Shaping a minibinder for a ribonuclease P protein

The target is the ribonuclease P protein component from Planctomycetota, shown here in a sequence that may be one domain of it: MNSPRHPLKFPKMLRVRSRLDFAAVYERGVRVSDGCLSLVVLPNDRPTSRLGLAVSKRCGNAVCRNRLKRRLREVFRQSRADLPMGLDLVVQPRADTPLKLDALRQSLISLAKRAARKLAARSREQQAESATGGDSIAGGAS

The starting design is a 65-residue minibinder: MSEAERLREAVKNLYIALFDYGINLDEKTKREAVRRYNEVEALSPEKAEEAKRHHREFTGQELPV

Folding the sequences together gives this model.
């Protein structure tokens, strides 16, 4: 074994998120889930969305987990045009999630859009509270 | 170090530990997550409880504290 480095080449999104970036998403992101996946999602001030993977040992042995990681990366790559932009998406597959690309794609896109809605609503609520000071501006943003 | 900085650092370390525990599900990462939880709780019970809830919501796992 060579000197201590990443034991494997980590996905760019996971490595780019250093432990600091991941902690920020986990702490401040909105949470969405369905029967296949659980996500935590935070805006990232970038033109593109990024993927972080949190594949638990509950998903199986190393072979199974690596296969699932590969499929999620492929799903993300293929779905970028259909995903909201500018989000960091930390994805945890459920222990019994199907390995089929179509099921994972439907879940990822659906959850990401739901998360984007939650983030937009949270941002409008926060802006309305700051701007008005006393009265809410229903449906408005400043 | 200020109180606010100390709390922010402790919370960051807790979320890192929770992530590691959620993936690995072993005694070593569990002990670290519990230790970090207790550190945050001593500084801010509200932040510690929030992190426990976030972990449950994301992973379905209860932190054993």

Every structure and outcome here is a computer prediction, not a laboratory measurement.

The first candidate makes two substitutions in the binder's first helix, L18M and I23E. L18 only grazes target Y26, while I23 rests on target A54 and shares a backbone hydrogen bond with target K57. Relative to the starting design, our incumbent, the pair is predicted to make a poorer binder. M18 settles against Y26 and binder Q61 reaches target R58, but E23 holds no steady contact. Losing the grip of I23 is a plausible cause, though the two substitutions cannot be separated here.

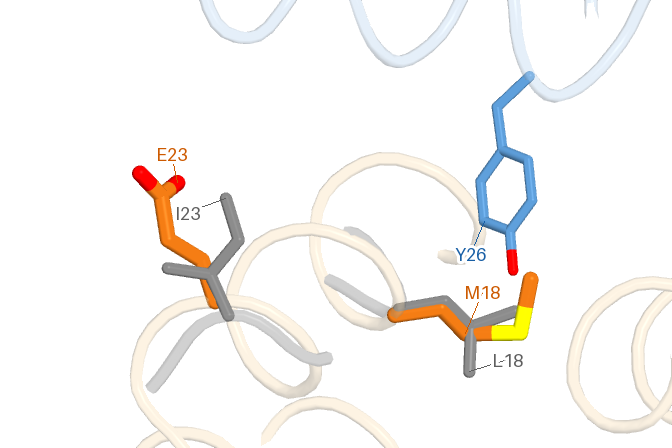
L18M and I23E with target Y26, the old binder laid onto the new pose, showing old side chains in gray, new ones in orange and target residues in blue. Dashes in these pictures mark polar contacts in a single prediction; some don't hold up in repeat predictions, and the text doesn't count them.

Next comes Y15T, also in the first helix, where the tyrosine lies across A23, Y26 and E27 of a target helix. It yields a binder expected to grip far less firmly than the incumbent. The prediction no longer places the binder with any confidence, so there are no new contacts to trust. Threonine is probably too short to cover the surface that the ring spans.

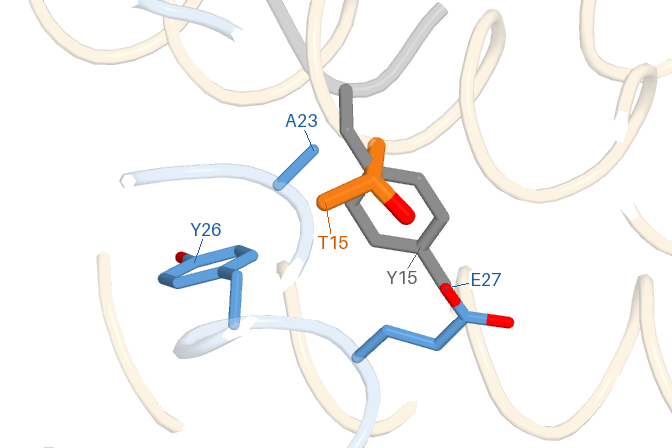
Y15T with target A23, Y26 and E27.

H54A and F58Y both sit in the binder's third helix. H54 leans on target R31 and hydrogen bonds to it. F58 nestles among target Y26, S38, L39, V40, A54, V90 and Q92, with its backbone bonded to S38. Together they give a binder predicted to be about on par with the incumbent, which stays. The new alanine just brushes Y26, and Y58 keeps only Y26 and V40. Some of the original contacts seem dispensable, although one substitution could be masking the other.

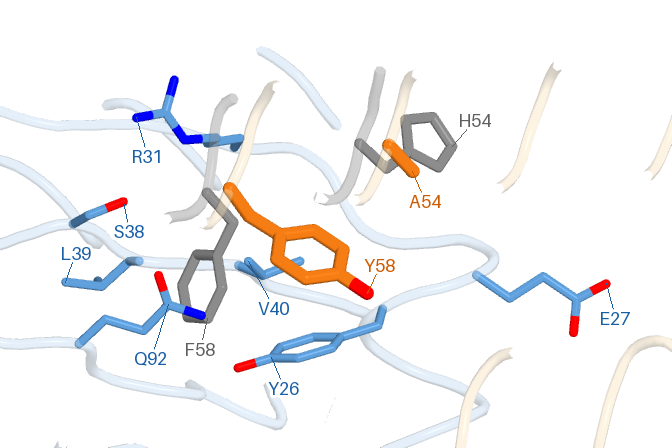
H54A and F58Y with target Y26, E27, R31, V40 and nearby residues.

L18Y puts an aromatic ring in place of the binder leucine that skims target Y26. The resulting candidate is modelled as a looser binder than the incumbent. The tyrosine makes no more contact with Y26 than leucine did, so the contacts do not explain the loss. Perhaps leucine fits better within the binder itself.

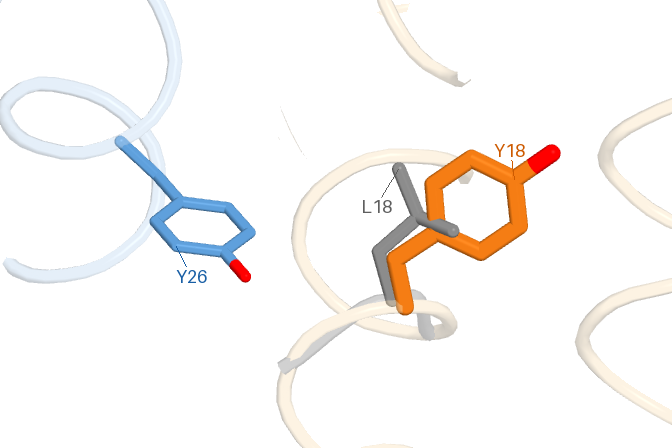
L18Y with target Y26.

I23M swaps a branched side chain for a flexible one where the binder meets target A54 and the backbone of K57. It is expected to leave the complex about as strong as before, and the incumbent is kept. Methionine preserves both contacts and extends to target V55 and S56, while binder F58 slips away from target S38, L39 and V90. The gains and losses may cancel.

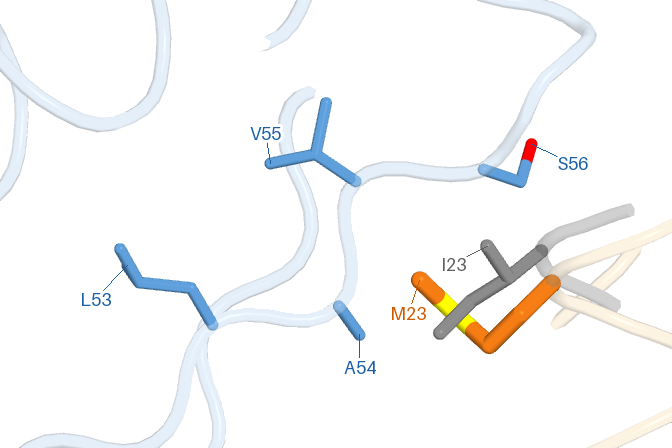
I23M with target L53, A54, V55 and S56.

I23W brings a much bulkier side chain to the same spot beside target A54 and K57. By prediction, it makes the binder far looser than the incumbent. Tryptophan touches target L53 and A54, but the backbone bond to K57 is gone. Binder I16 picks up target L20 and A23, and F58 loses target V90. The rigid ring probably holds the two backbones apart, and both variants here that lose this bond belong to candidates that fare worse.

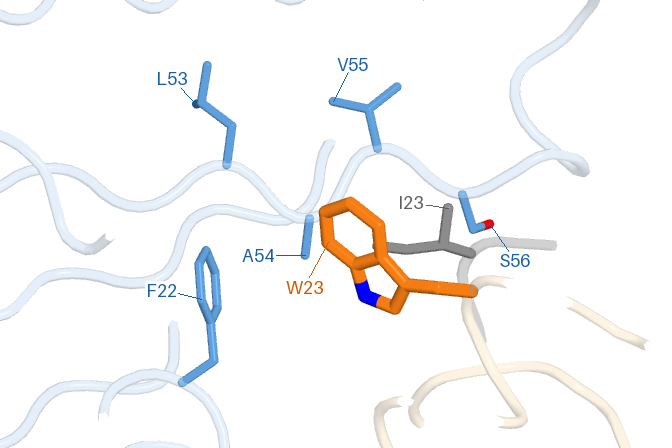
I23W with target F22 and L53 through S56.

K47E reverses a charge in the binder's third helix, at a lysine that only just reaches target E27. Relative to the incumbent, it makes a poorer binder in the prediction. The glutamate has no lasting target contact, binder F58 loses target A54 and V90, and binder L25 gains target K57. Charges act at a distance, so a weak attraction to E27 may have become a repulsion.

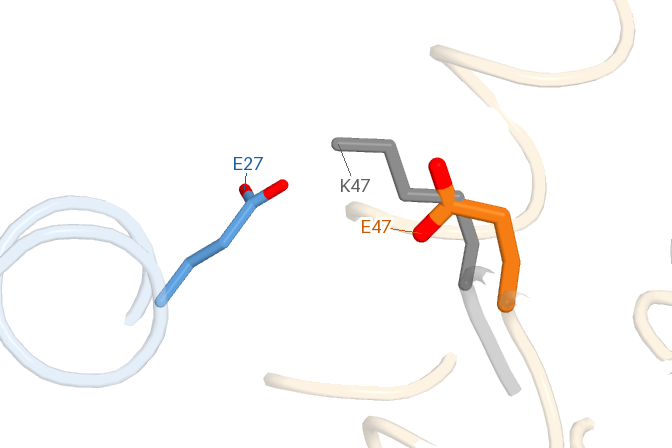
K47E with target E27.

The next candidate combines I16M and H54G. In the binder's first helix, I16 touches target R19, and in its third, H54 rests against target R31 with a hydrogen bond. The pair yields a binder predicted to grip more firmly, and it becomes the incumbent. M16 reaches target L20 as well as R19, G54 bonds to R31 through its backbone, and binder L18 closes on target Y26. Removing the histidine may let the helix sit closer, but this candidate alone cannot assign the credit.

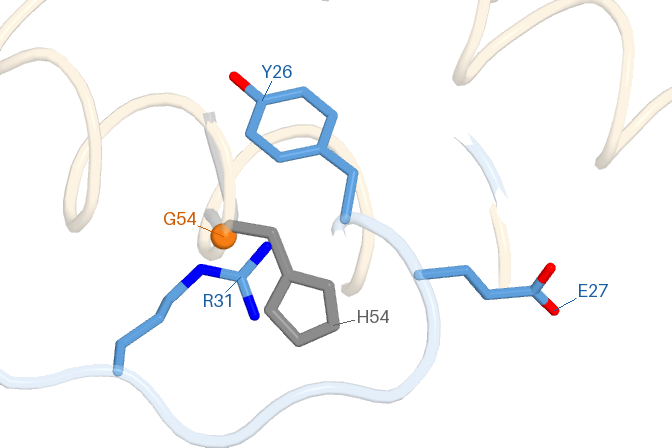
H54G with target Y26, E27 and R31.

M16I restores the binder's isoleucine, replacing the methionine that touches target R19 and L20. The prediction puts it roughly level with the incumbent, so M16 stays. Isoleucine now contacts target A23, and binder F19 gains target Y26. Either hydrophobic residue seems to serve at position 16, which points to H54G as the main source of the preceding gain.

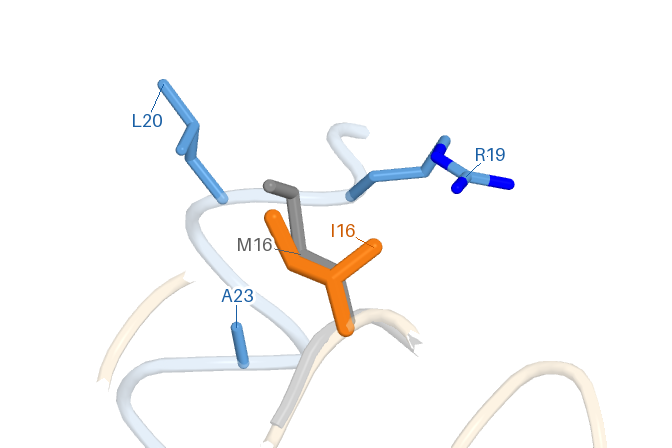
M16I with target R19, L20 and A23.

F58Y is now tested alone, with glycine at binder position 54. The phenylalanine sits among target Y26, S38, L39, V40, A54, V90 and Q92. This candidate is computed to be a looser binder than the incumbent. Tyrosine gives up A54, adds target R31 and hydrogen bonds to the backbone of V90 and Q92, while binder M16 gains target A23. These contacts do not account for the decline. One possibility is that, in this particular pose, the new bonds fail to repay the cost of stripping water from the hydroxyl.

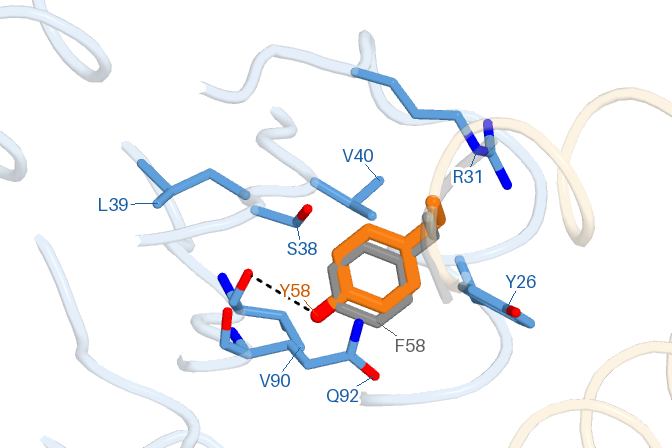
F58Y with target Y26, R31, V40, V90, Q92 and their neighbors.

G54R places a long, positive side chain where the binder's glycine offers only a backbone bond to target R31. It is expected to strengthen the complex, and it is carried forward. Arginine hydrogen bonds to the backbone of target Y26, E27 and G29, where a helix ends. Exposed carbonyls and a partial negative charge make such helix ends good partners for arginine, which probably explains the gain. Elsewhere, binder F19 gains target Y26 and F58 gains target R31, while binder L18 loses its contact with Y26, H55 its bond to Y26, and F58 its bond to target S38.

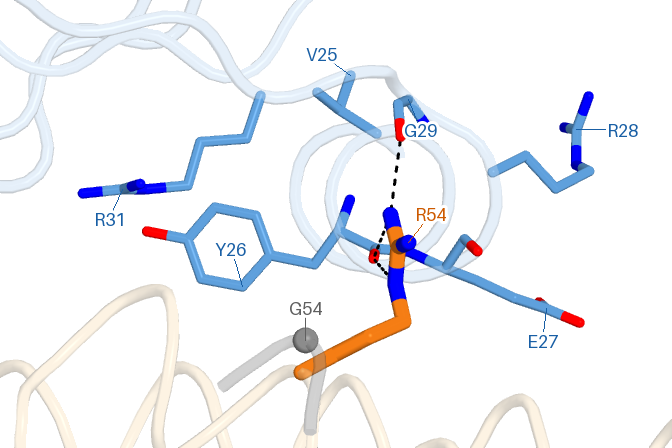
G54R with target V25 through G29 and R31.

L25D introduces an acid into a binder loop, where leucine lies against target K57 and R58. It leaves predicted binding neither much tighter nor much looser, and the incumbent stands. Aspartate touches R58 alone and forms no salt bridge. Simply being near positive residues appears to bring no net benefit here.

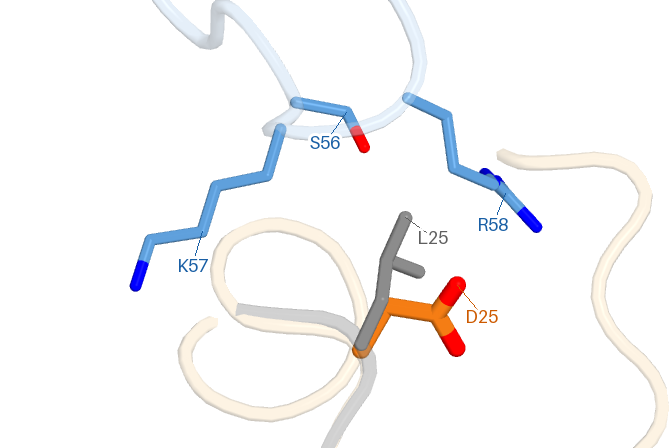
L25D with target S56, K57 and R58.

D20N removes the charge from an aspartate in the binder's first helix that forms a salt bridge with target R19. Compared with the incumbent, it is predicted to make a poorer binder. Asparagine still hydrogen bonds to R19, while binder F58 loses a backbone bond to target Q92. The two side chains are nearly the same shape, so the charge is probably what matters.

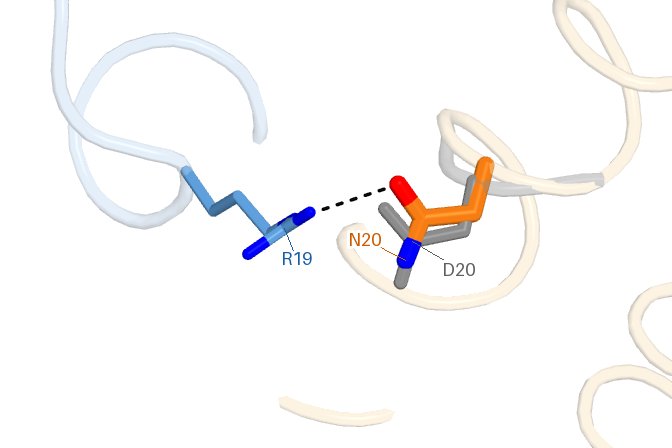
D20N with target R19.

D20Y and L25Q arrive together, replacing the binder's salt bridge partner for target R19 and the leucine beside target K57 and R58. They yield a binder modelled to grip far less firmly than the incumbent. The pose shifts, Y20 hardly reaches R19, and Q25 touches and hydrogen bonds to R58. Since position 25 tolerated aspartate and position 20 suffered from a mild change, D20Y is the likelier culprit, though it is not tested alone.

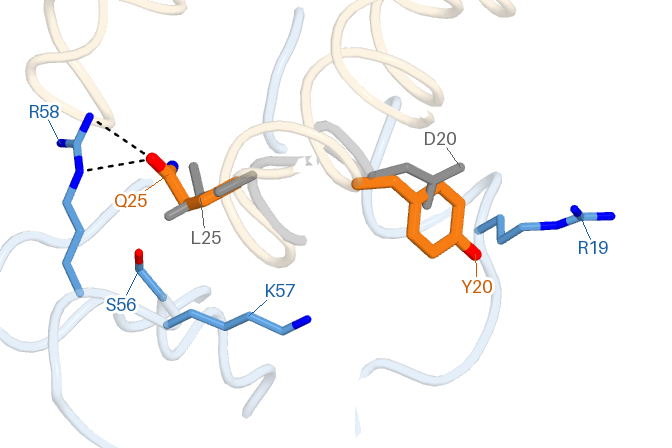
D20Y and L25Q with target R19, S56, K57 and R58.

Y15H puts a smaller, more polar ring where the binder's tyrosine covers target A23, Y26 and E27. The forecast is a far poorer binder than the incumbent. Histidine touches the same residues, and binder F58 adds packing with target Q92, so the contacts alone do not explain the drop. Together with Y15T, it suggests that this patch needs the broad surface of a larger ring.

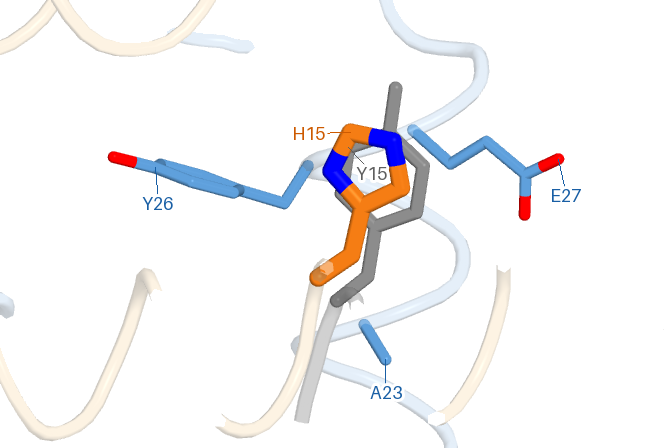
Y15H with target A23, Y26 and E27.

F58Y returns, this time with arginine at binder position 54. Here the phenylalanine contacts target Y26, R31 and V40, and its backbone bonds to target Q92. The candidate is predicted to be a tighter binder, and it becomes the incumbent. Tyrosine keeps that packing and hydrogen bonds to the backbone of Y26, though the Q92 bond goes. Binder R54 now lies against target E27, but also close to the like-charged target R122. The same substitution hurt alongside G54 and made little difference when paired with H54A, so R54 probably sets up a pose in which the hydroxyl finds a useful partner.

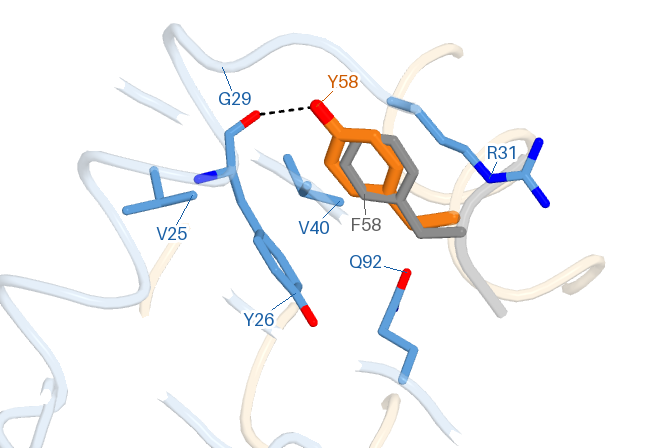
F58Y with target Y26, R31, V40, Q92 and nearby residues.

K12F and F19Y both alter the binder's first helix. K12 rests on target L20, and F19 sits against target F22 and Y26. The pair is expected to weaken the complex greatly. F12 spreads over target R19, L20 and A23, while Y19 keeps F22, trades Y26 for target A54 and bonds to the backbone of target L53. A hydroxyl may be unwelcome in this hydrophobic spot, or the lysine may be missed, and the result cannot distinguish the two.

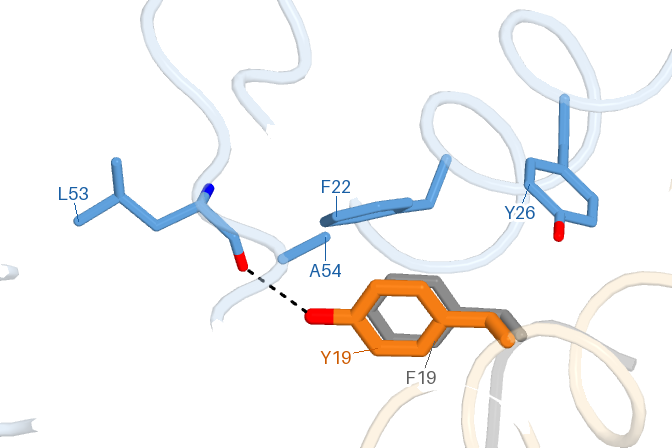
F19Y with target F22, Y26, L53 and A54.

K12Y and Y58G replace the binder lysine on target L20 and the tyrosine that contacts target Y26, R31 and V40 and bonds to the Y26 backbone. They make the binder far looser than the incumbent in the prediction. Y12 touches target L20 and A23, G58 scarcely meets target Y26, R31 and Q92, and binder R54 is no longer close to target R122. Losing the ring at 58 is the natural suspect, but both candidates with an aromatic at 12 fare badly, so that change may contribute.

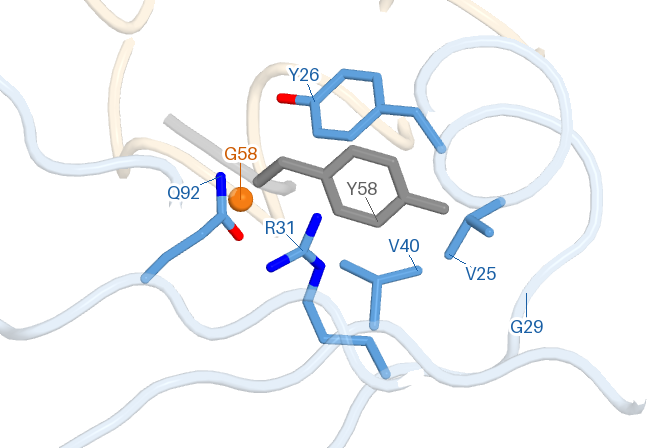
Y58G with target Y26, R31, V40, Q92 and nearby residues.

The best design overall carries I16M, H54R and F58Y. It is predicted to bind far better than the start, with a confidently modelled interface.

Its sequence is: MSEAERLREAVKNLYMALFDYGINLDEKTKREAVRRYNEVEALSPEKAEEAKRRHREYTGQELPV

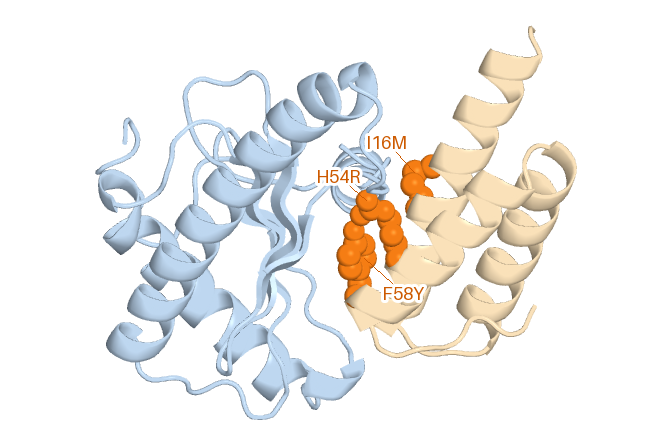
The whole final complex, with the target in pale blue, the binder in pale orange and the side chains that differ from the start as orange spheres.

The predictions favor a binder that surrounds target Y26 with aromatic rings. Binder Y15 covers target A23, Y26 and E27, F19 meets target F22 and Y26, and position 58 lies against target Y26, R31 and V40. Arginine is favored at binder position 54, where it bonds to the end of the target helix, and with it in place tyrosine is preferred at 58. Binder position 20 wants an acid for target R19, and position 23 a medium-sized hydrophobic residue that preserves the backbone bond to target K57. Isoleucine and methionine both serve at 16, and leucine and aspartate at 25.

The same predictions argue against smaller side chains at binder position 15, tryptophan at 23, tyrosine at 18, a neutral residue at 20 and an acid at 47. Aromatics at 12, tyrosine at 19, glutamate at 23 and glycine at 58 are also suspect, although each appears only alongside another substitution.